A tryptophan, the only one in the target's sequence, sits on a short strand between an isoleucine and a leucine, with acidic residues and helices just beyond. This stretch of a phosphoribosyltransferase domain protein from Pseudomonadota was the site considered for a 78-residue minibinder.

Target sequence: MFRHRLEAAESLARRLSHLKGQNPLILAIPRGGVPMGRRIADILEGELDVVLVRKLGAPGNPEFAIGAVGEGDRIWLEDTANRFGEAAINREIERQQALIAERRQRYTPVRAPIDPAERIVVVVDDGSATGATMTTALESLRPRGPARLIAALGVAPPETLARLERLADEVICPEAPAHFRAVGQFYADFEPVDDDEVIRLLGSQPG

Starting binder: MKFSAKVRDGILYVRVGDVEYKINLKSLKFDFPRRLFPRARYYRDKNIVQIELLARDGKTYTFTVDRKTGKAISIKVE

The two are predicted to dock like this:
């Protein structure tokens, strides 16, 4: 479908053209979302940052979600967490918080994270089979008080998009194939994005 | 970390680990439903706690509480 991530980003930006000049905050899901987020932010005259969240899995069953963590001591817990030992839950929280802090320090060591409160927020990913990471990001951002919360993906299956529509104010996705095996099958050029590229793209404007 | 929520004498008690928050429901303008299904989700940062409760009427009630004072800042109903 797309030649590369930048073509997908330009397609998303065209669908979001009503945001141009309103200083939207583009929050890219690392790593693949960051090149797209950079391009979208440039086109829409907005700002770029990353959204850093990690799911909390149940002890012994990582597929069973008990919550999530975000930056700045932000913790979400579902009541299902009450079923498990408190010490094990705390160790998982601390482990995931440390991973987030390390990643933020690596990505923007000089600039502070941009606050989504009262912003028009566009969360960007190159695609998703299940929407799991996008779901976590959207759920983590809602209590931080954005004025509007938009999900933007290059490609996702229709059932995934339907679930995301219940979480975001708007979902934009140019390609919604019924038969979906991997994100990369929809991009002719899908080179891995590494941390150095993320750092470069996040630092391409004054901090 | 464990959490629970209960209502007694017009006060919502939310326990999160070792900390308990008390929200005076009488000071709020809503006719708050008596029977909450505490299918609950808790959010915290350095300044606030948010407690999200799914009520029996199918609505979600979100309380934002100042962590320092324990007083409700806002309520949102969805």
């Amino acid at each position: 479908m797309f030649r590369h991530r930048l073509e997908a980003a330009e397609s998303l930006a065209r669908r979001l053209s009503h945001l141009k000049g309103q200083n939207p905050l583009i929050l890219a899901i690392p790593r693949g979302g960051v090149p797209m987020g950079r391009r979208i932010a440039d086109i829409l005259e907005g700002e770029l940052d990353v959204v850093l969240v990690r799911k909390l899995g149940a002890p012994g069953n990582p597929e069973f979600a008990i919550g999530a963590v975000g930056e700045g001591d932000r913790i979400w817990l579902e009541d299902t967490a009450n079923r498990f030992g408190e010490a094990a839950i705390n160790r998982e929280i601390e482990r995931q918080q440390a991973l987030i802090a390390e990643r933020r320090q690596r990505y923007t060591p000089v600039r502070a994270p941009i606050d989504p409160a009262e912003r028009i927020v566009v969360v960007v990913d190159d695609g998703s089979a299940t929407g799991a990471t996008m779901t976590t990001a959207l759920e983590s951002l809602r209590p931080r008080g954005p004025a509007r919360l938009i999900a933007a993906l290059g490609v996702a299956p229709p059932e995934t998009l339907a679930r995301l529509e219940r979480l975001a104010d708007e979902v934009i996705c140019p390609e919604a194939p019924a038969h979906f095996r991997a994100v990369g099958q929809f991009y002719a050029d899908f080179e891995p994005v590494d941390d150095d590229e993320v750092i470069r793209l996040l630092g391409s404007q004054p901090g | 970390m464990k959490f629970s929520a209960k209502v007694r004498d017009g006060i919502l008690y939310v326990r999160v680990g070792d900390v308990e928050y008390k929200i005076n429901l009488k000071s709020l303008k809503f006719d708050f439903p008596r029977r909450l299904f505490p299918r609950a989700r808790y959010y915290r940062d350095k300044n606030i706690v948010q407690i999200e409760l799914l009520a029996r009427d199918g609505k979600t009630y979100t309380f934002t509480v100042d962590r320092k004072t324990g007083k409700a800042i806002s309520i949102k109903v969805e």

All structures and effects on binding described here came from computer prediction, not from experiments. Each mutant was built on the best design so far, called the working design, and compared with it. The first working design was the starting binder, which the model could not place on the target with confidence.

According to the model, Arg39 to Asn with Arg44 to Gln, both on the binder's fifth strand, decreased binding. Two positive side chains became neutral amides, but neither version had a reliable pose, so contacts could not explain the drop.

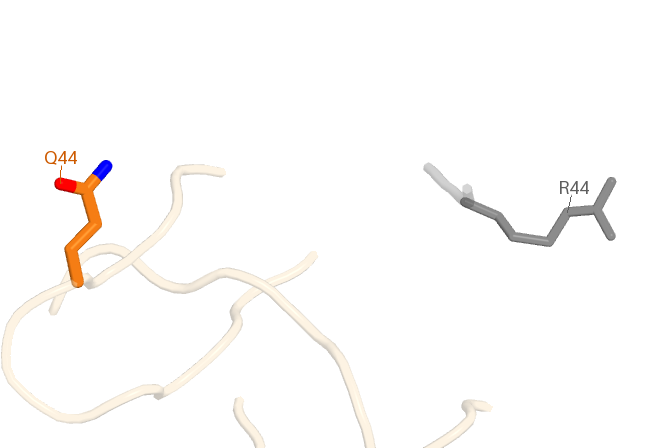
Arg44 to Gln, with the old binder laid onto the new pose and no target residue near enough to draw; close-ups show old side chains in gray, new ones in orange and target residues in blue. These views use one predicted model apiece and draw its polar contacts as dashes; some don't hold up in repeat predictions, and the text doesn't count them.

Versus the working design, Ala40 to Asp with Arg41 to Gln was predicted to bind worse. The pair made the same strand more negative. The binder's placement remained uncertain, leaving the cause unclear.

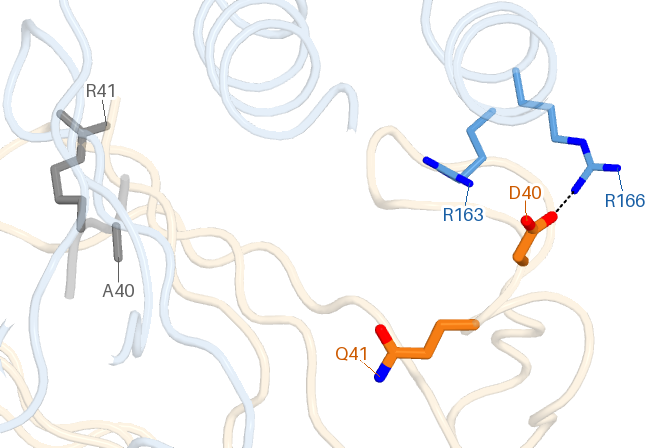
Arg41 to Gln and Ala40 to Asp, with the old binder laid onto the new pose, near target Arg163 and Arg166.

The mutant combining Leu28 to Met and Tyr42 to Ile was expected to bind far more tightly, and it became the working design. A confident pose now emerged. Met28, on the binder's fourth strand, lay against target Ile75 and Leu77. Ile42, on the fifth, also touched Leu77 and formed a backbone hydrogen bond with it, as paired strands do. Flexible methionine and strand-favoring isoleucine plausibly suited this hydrophobic patch, though their contributions could not be separated.

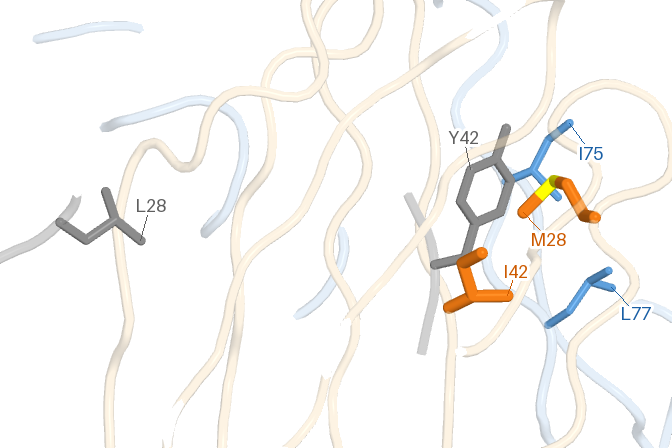
Tyr42 to Ile and Leu28 to Met, with target Ile75 and Leu77.

Arg34 to Trp with Arg39 to Gln gave a far worse predicted binder. Arg34, in a binder loop, had formed a salt bridge with target Asp79, and Arg39 another with Glu78. Trp34 merely rested against Asp79, and Gln39 only grazed it. The binder's Met28 also left Ile75, while its Phe30 lost contact with Asp79 and a backbone hydrogen bond to Asn82. Removing both positive charges beside this acidic stretch may have loosened the wider interface.

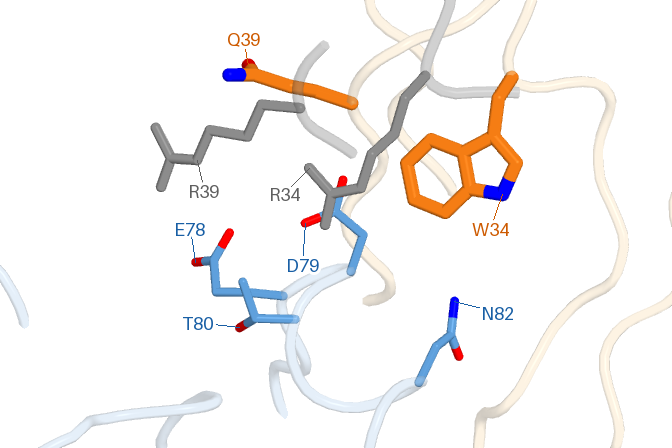
Arg34 to Trp and Arg39 to Gln, with target Glu78, Asp79, Thr80 and Asn82.

For Ala40 to Leu, predicted binding was weaker than the working design's. Leucine kept alanine's backbone pairing and packing with target Asp79 but lost a further hydrogen bond from its backbone to that residue. The binder's Phe30 gained contact with Asn82, while Met28 lost Ile75. The larger side chain probably fitted poorly where the backbones came close.

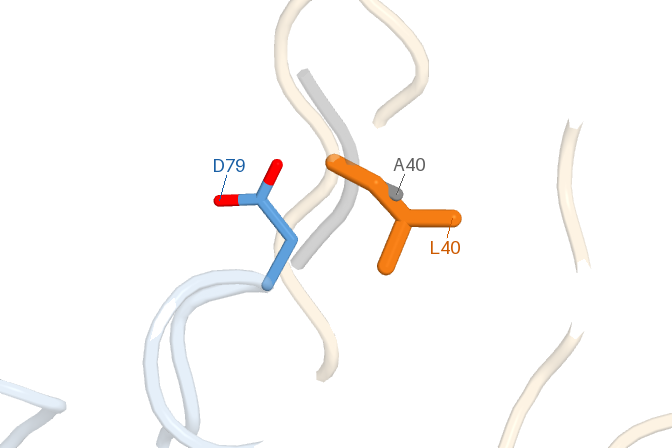
Ala40 to Leu, with target Asp79.

Against the target, the mutant with Arg39 to Ser and Arg44 to Leu performed better in the model, and both mutations were carried forward. Ser39 gave up the salt bridge to target Glu78 and scarcely reached Asp79, so that bridge appeared dispensable. Leu44 retained arginine's backbone pairing with Ile75, and the binder's Phe30 gained contact with Leu77. Leucine may have been a better neighbor for the hydrophobic Ile75, but neither mutation was tried alone.

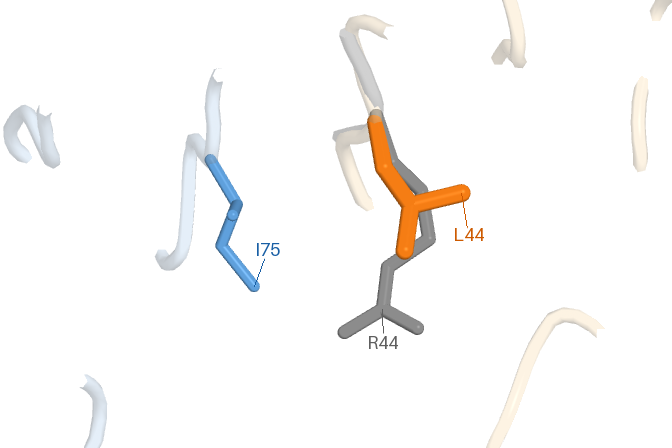
Arg44 to Leu, with target Ile75.

According to the model, Ile23 to Phe increased binding, and this mutant became the working design. Isoleucine, on the binder's third strand, had made no lasting contact, whereas the longer aromatic side chain reached target Leu77. Nearby, the binder's Met28 gained contact with Ile93, Phe30 with Asn82 and Phe32 with Asp79. The ring likely filled out the hydrophobic cluster around Leu77 and helped its neighbors settle.

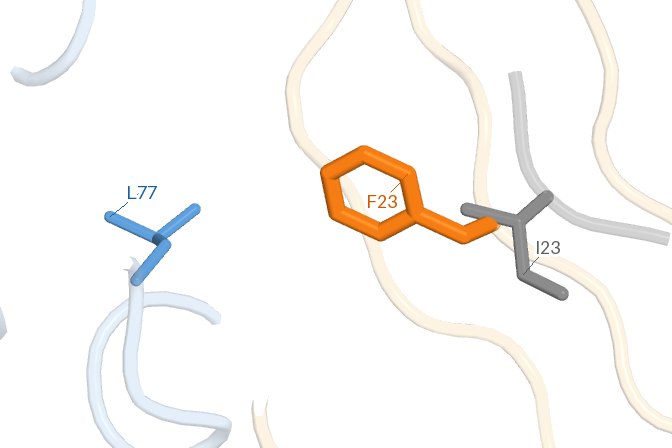
Ile23 to Phe, with target Leu77.

Versus the working design, Lys29 to Ile was predicted to bind about equally well, and it was not kept. On the fourth strand, lysine had hydrogen-bonded to the backbone of target Asn82 and Phe84. Isoleucine could not do so, but it leaned on Glu86, and the binder's Met28 picked up Ile89. The new packing seemed to offset the lost polar bonds.

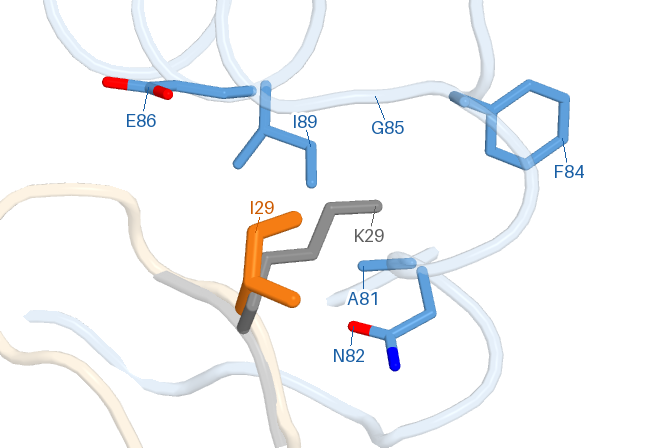
Lys29 to Ile, with target Asn82, Phe84, Glu86 and Ile89 among the residues drawn.

The mutant carrying Phe32 to Leu and Ser39 to Lys was expected to bind about as tightly as the working design, which stayed in place. Leucine in the binder's loop rested on target Asp79 as phenylalanine had, and Lys39, like serine, hardly touched it. The salt bridge from the binder's Arg34 to Asp79 disappeared with no clear net cost, suggesting that it too was not essential.

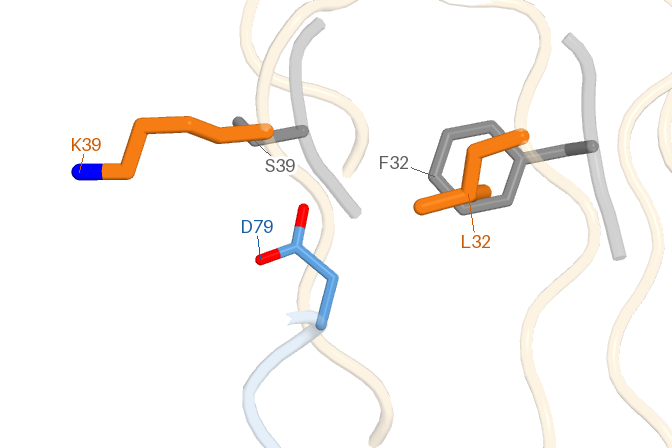
Phe32 to Leu and Ser39 to Lys, with target Asp79.

Ala40 to Glu with Ile42 to Ala produced a far worse predicted binder. The original residues had paired through their backbones with target Asp79 and Leu77, and the mutant could no longer be placed reliably. Glutamate would bring bulk and like charge up to Asp79, while alanine offers less hydrophobic surface and favors strands less than isoleucine. Either could have undone the pairing.

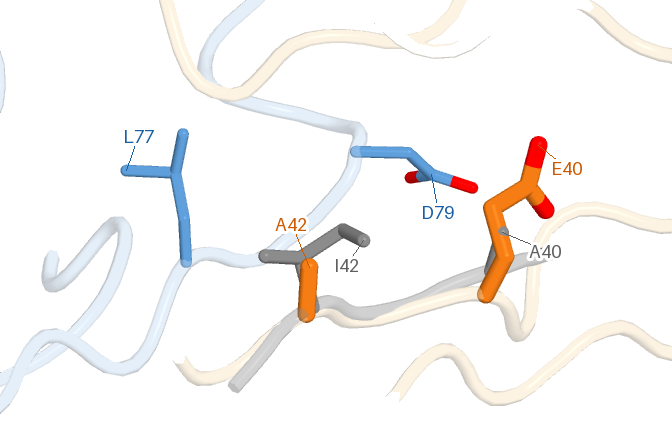
Ala40 to Glu and Ile42 to Ala, with the mutant laid onto the earlier design's pose beside target Leu77 and Asp79.

For Gly10 to Asp, expected binding was on par with the working design's, and glycine was retained. This binder loop position made no persistent target contact with either residue, which probably explained its tolerance of the added charge.

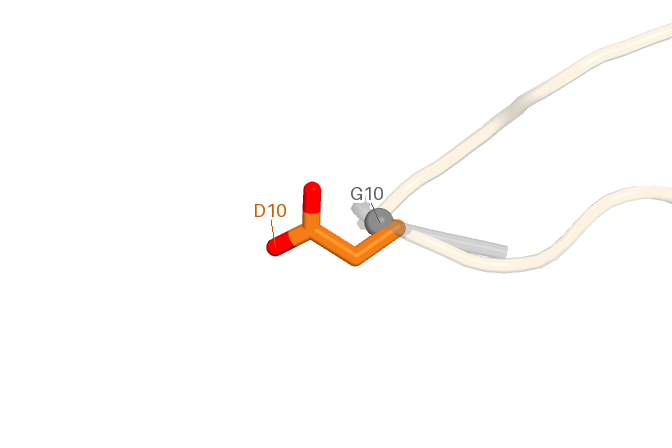
Gly10 to Asp, with no target residue close enough to be drawn.

Against the target, Lys29 to Ile with Asp57 to Asn performed about as well as the working design in the model, and neither was adopted. Ile29 again traded hydrogen bonds to target Asn82 and Phe84 for packing on Glu86, and the binder's Met28 again reached Ile89. Loop residue 57 made no regular target contact in either form, consistent with the result for Ile29 alone.

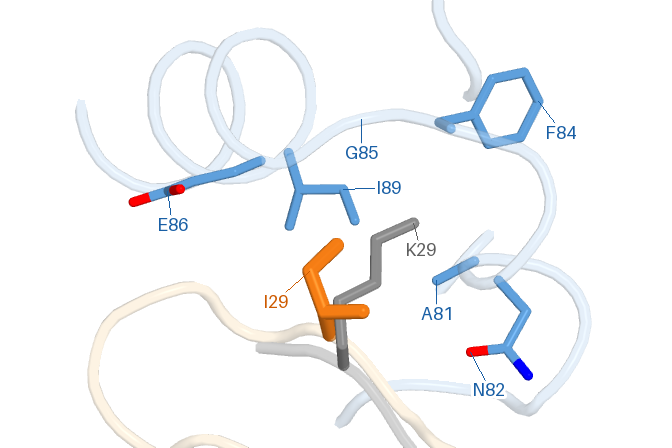
Lys29 to Ile, with target Ala81, Asn82, Phe84, Gly85, Glu86 and Ile89.

According to the model, Met28 to Ser with Lys46 to Arg greatly decreased binding. Methionine had packed against target Leu77 and Ile93, but small, polar serine only brushed these and Asn82 and Asn90. In a binder loop, Arg46 gained packing and a salt bridge with target Asp73, where lysine had made no stable contact. Lost hydrophobic packing was the likelier cause, and the new bridge did not make up for it.

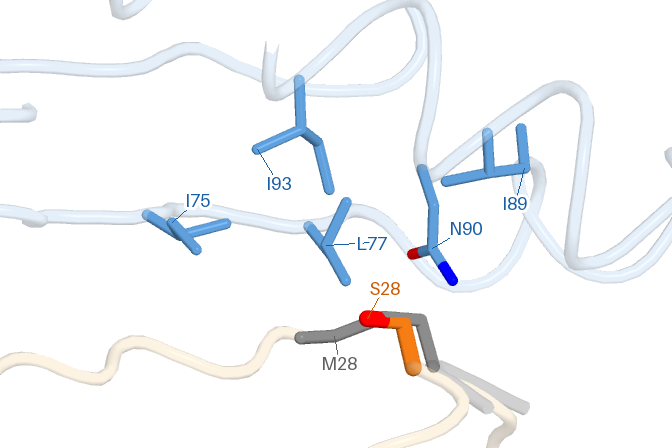
Met28 to Ser, with target Ile75, Leu77, Ile89, Asn90 and Ile93.

Versus the working design, Lys29 to Thr with Ala40 to His was predicted to bind worse. Threonine lost lysine's hydrogen bonds to target Asn82 and Phe84 without gaining the packing that isoleucine had. His40 kept alanine's backbone bonds to Asp79 and packed against it, but the binder's Phe30 lost contact with Glu78 and Asp79 and its backbone bond to Asn82. Histidine's bulk may have displaced Phe30, although Thr29 could also have been responsible.

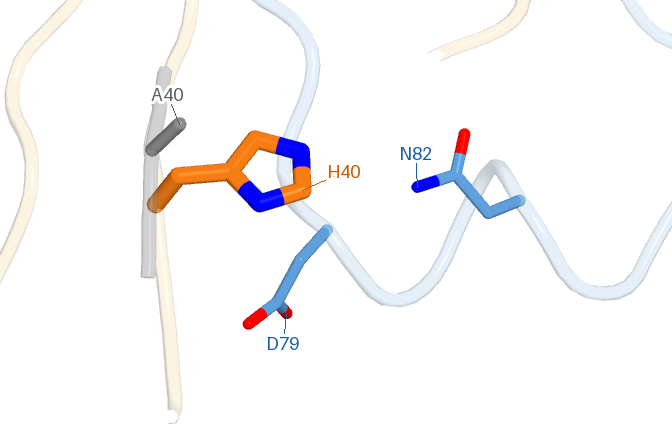
Ala40 to His, with target Asp79 and Asn82.

The mutant with Ile42 to Phe and Leu44 to Arg was expected to bind far less tightly. Both positions kept their backbone pairing, with target Leu77 and Ile75 respectively, but arginine lacked the packing on Ile75 that leucine had in the working design. The binder's Phe23 lost Leu77 and Met28 lost Ile93, while Lys29 gained contact with Asn82. A ring at position 42 may have crowded the hydrophobic cluster, as the original tyrosine perhaps had, though the returning arginine could have shared the blame.

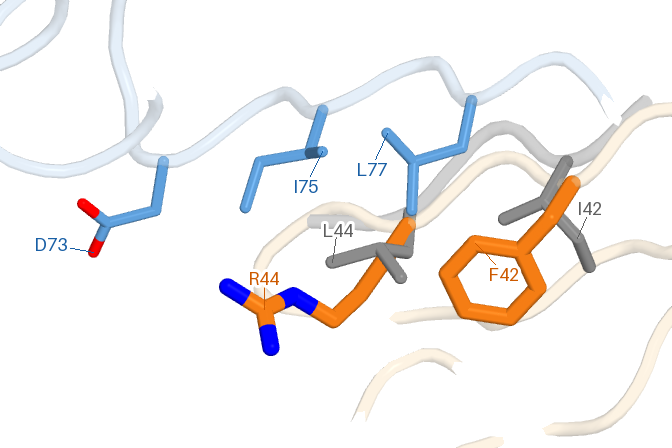
Leu44 to Arg and Ile42 to Phe, with target Asp73, Ile75 and Leu77.

The best design overall carried Ile23 to Phe, Leu28 to Met, Arg39 to Ser, Tyr42 to Ile and Arg44 to Leu. It had a confidently modelled interface and was predicted to bind far better than the starting binder.

Final binder: MKFSAKVRDGILYVRVGDVEYKFNLKSMKFDFPRRLFPSARIYLDKNIVQIELLARDGKTYTFTVDRKTGKAISIKVE

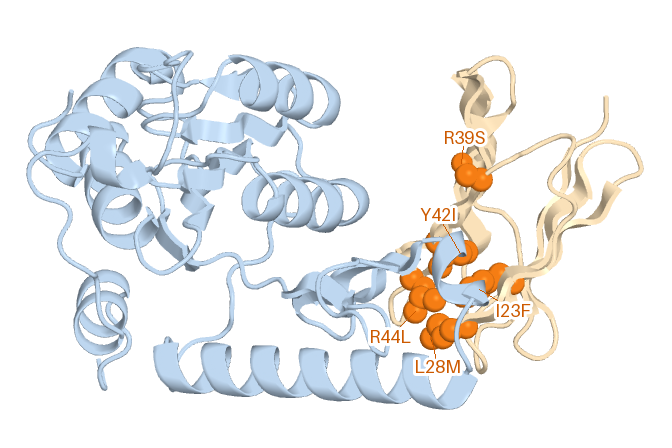
The final complex, with the target in pale blue, the binder in pale orange and side chains that differ from the start as orange spheres.

The predictions favored a binder strand paired with the target's, with binder positions 40, 42 and 44 bonded to the backbone of Asp79, Leu77 and Ile75. Small alanine suited position 40, and aliphatic side chains suited 42 and 44. Around target Leu77, they favored a hydrophobic cluster of binder Phe23, Met28 and Phe30, with Met28 extending to Ile93. Binder Arg41 formed salt bridges with Glu78 and Glu139, Asp45 formed one with Arg74, and Tyr43 lay against Arg74, Trp76 and Pro143, although none of these was tested in isolation.

The model tolerated lysine or isoleucine at binder position 29 and changes at loop positions 10 and 57, and the salt bridges from 34 and 39 each appeared expendable. Its less favored designs suggested avoiding bulk or negative charge at 40, a small polar residue at 28, alanine or an aromatic ring at 42, and the simultaneous loss of positive charge at 34 and 39.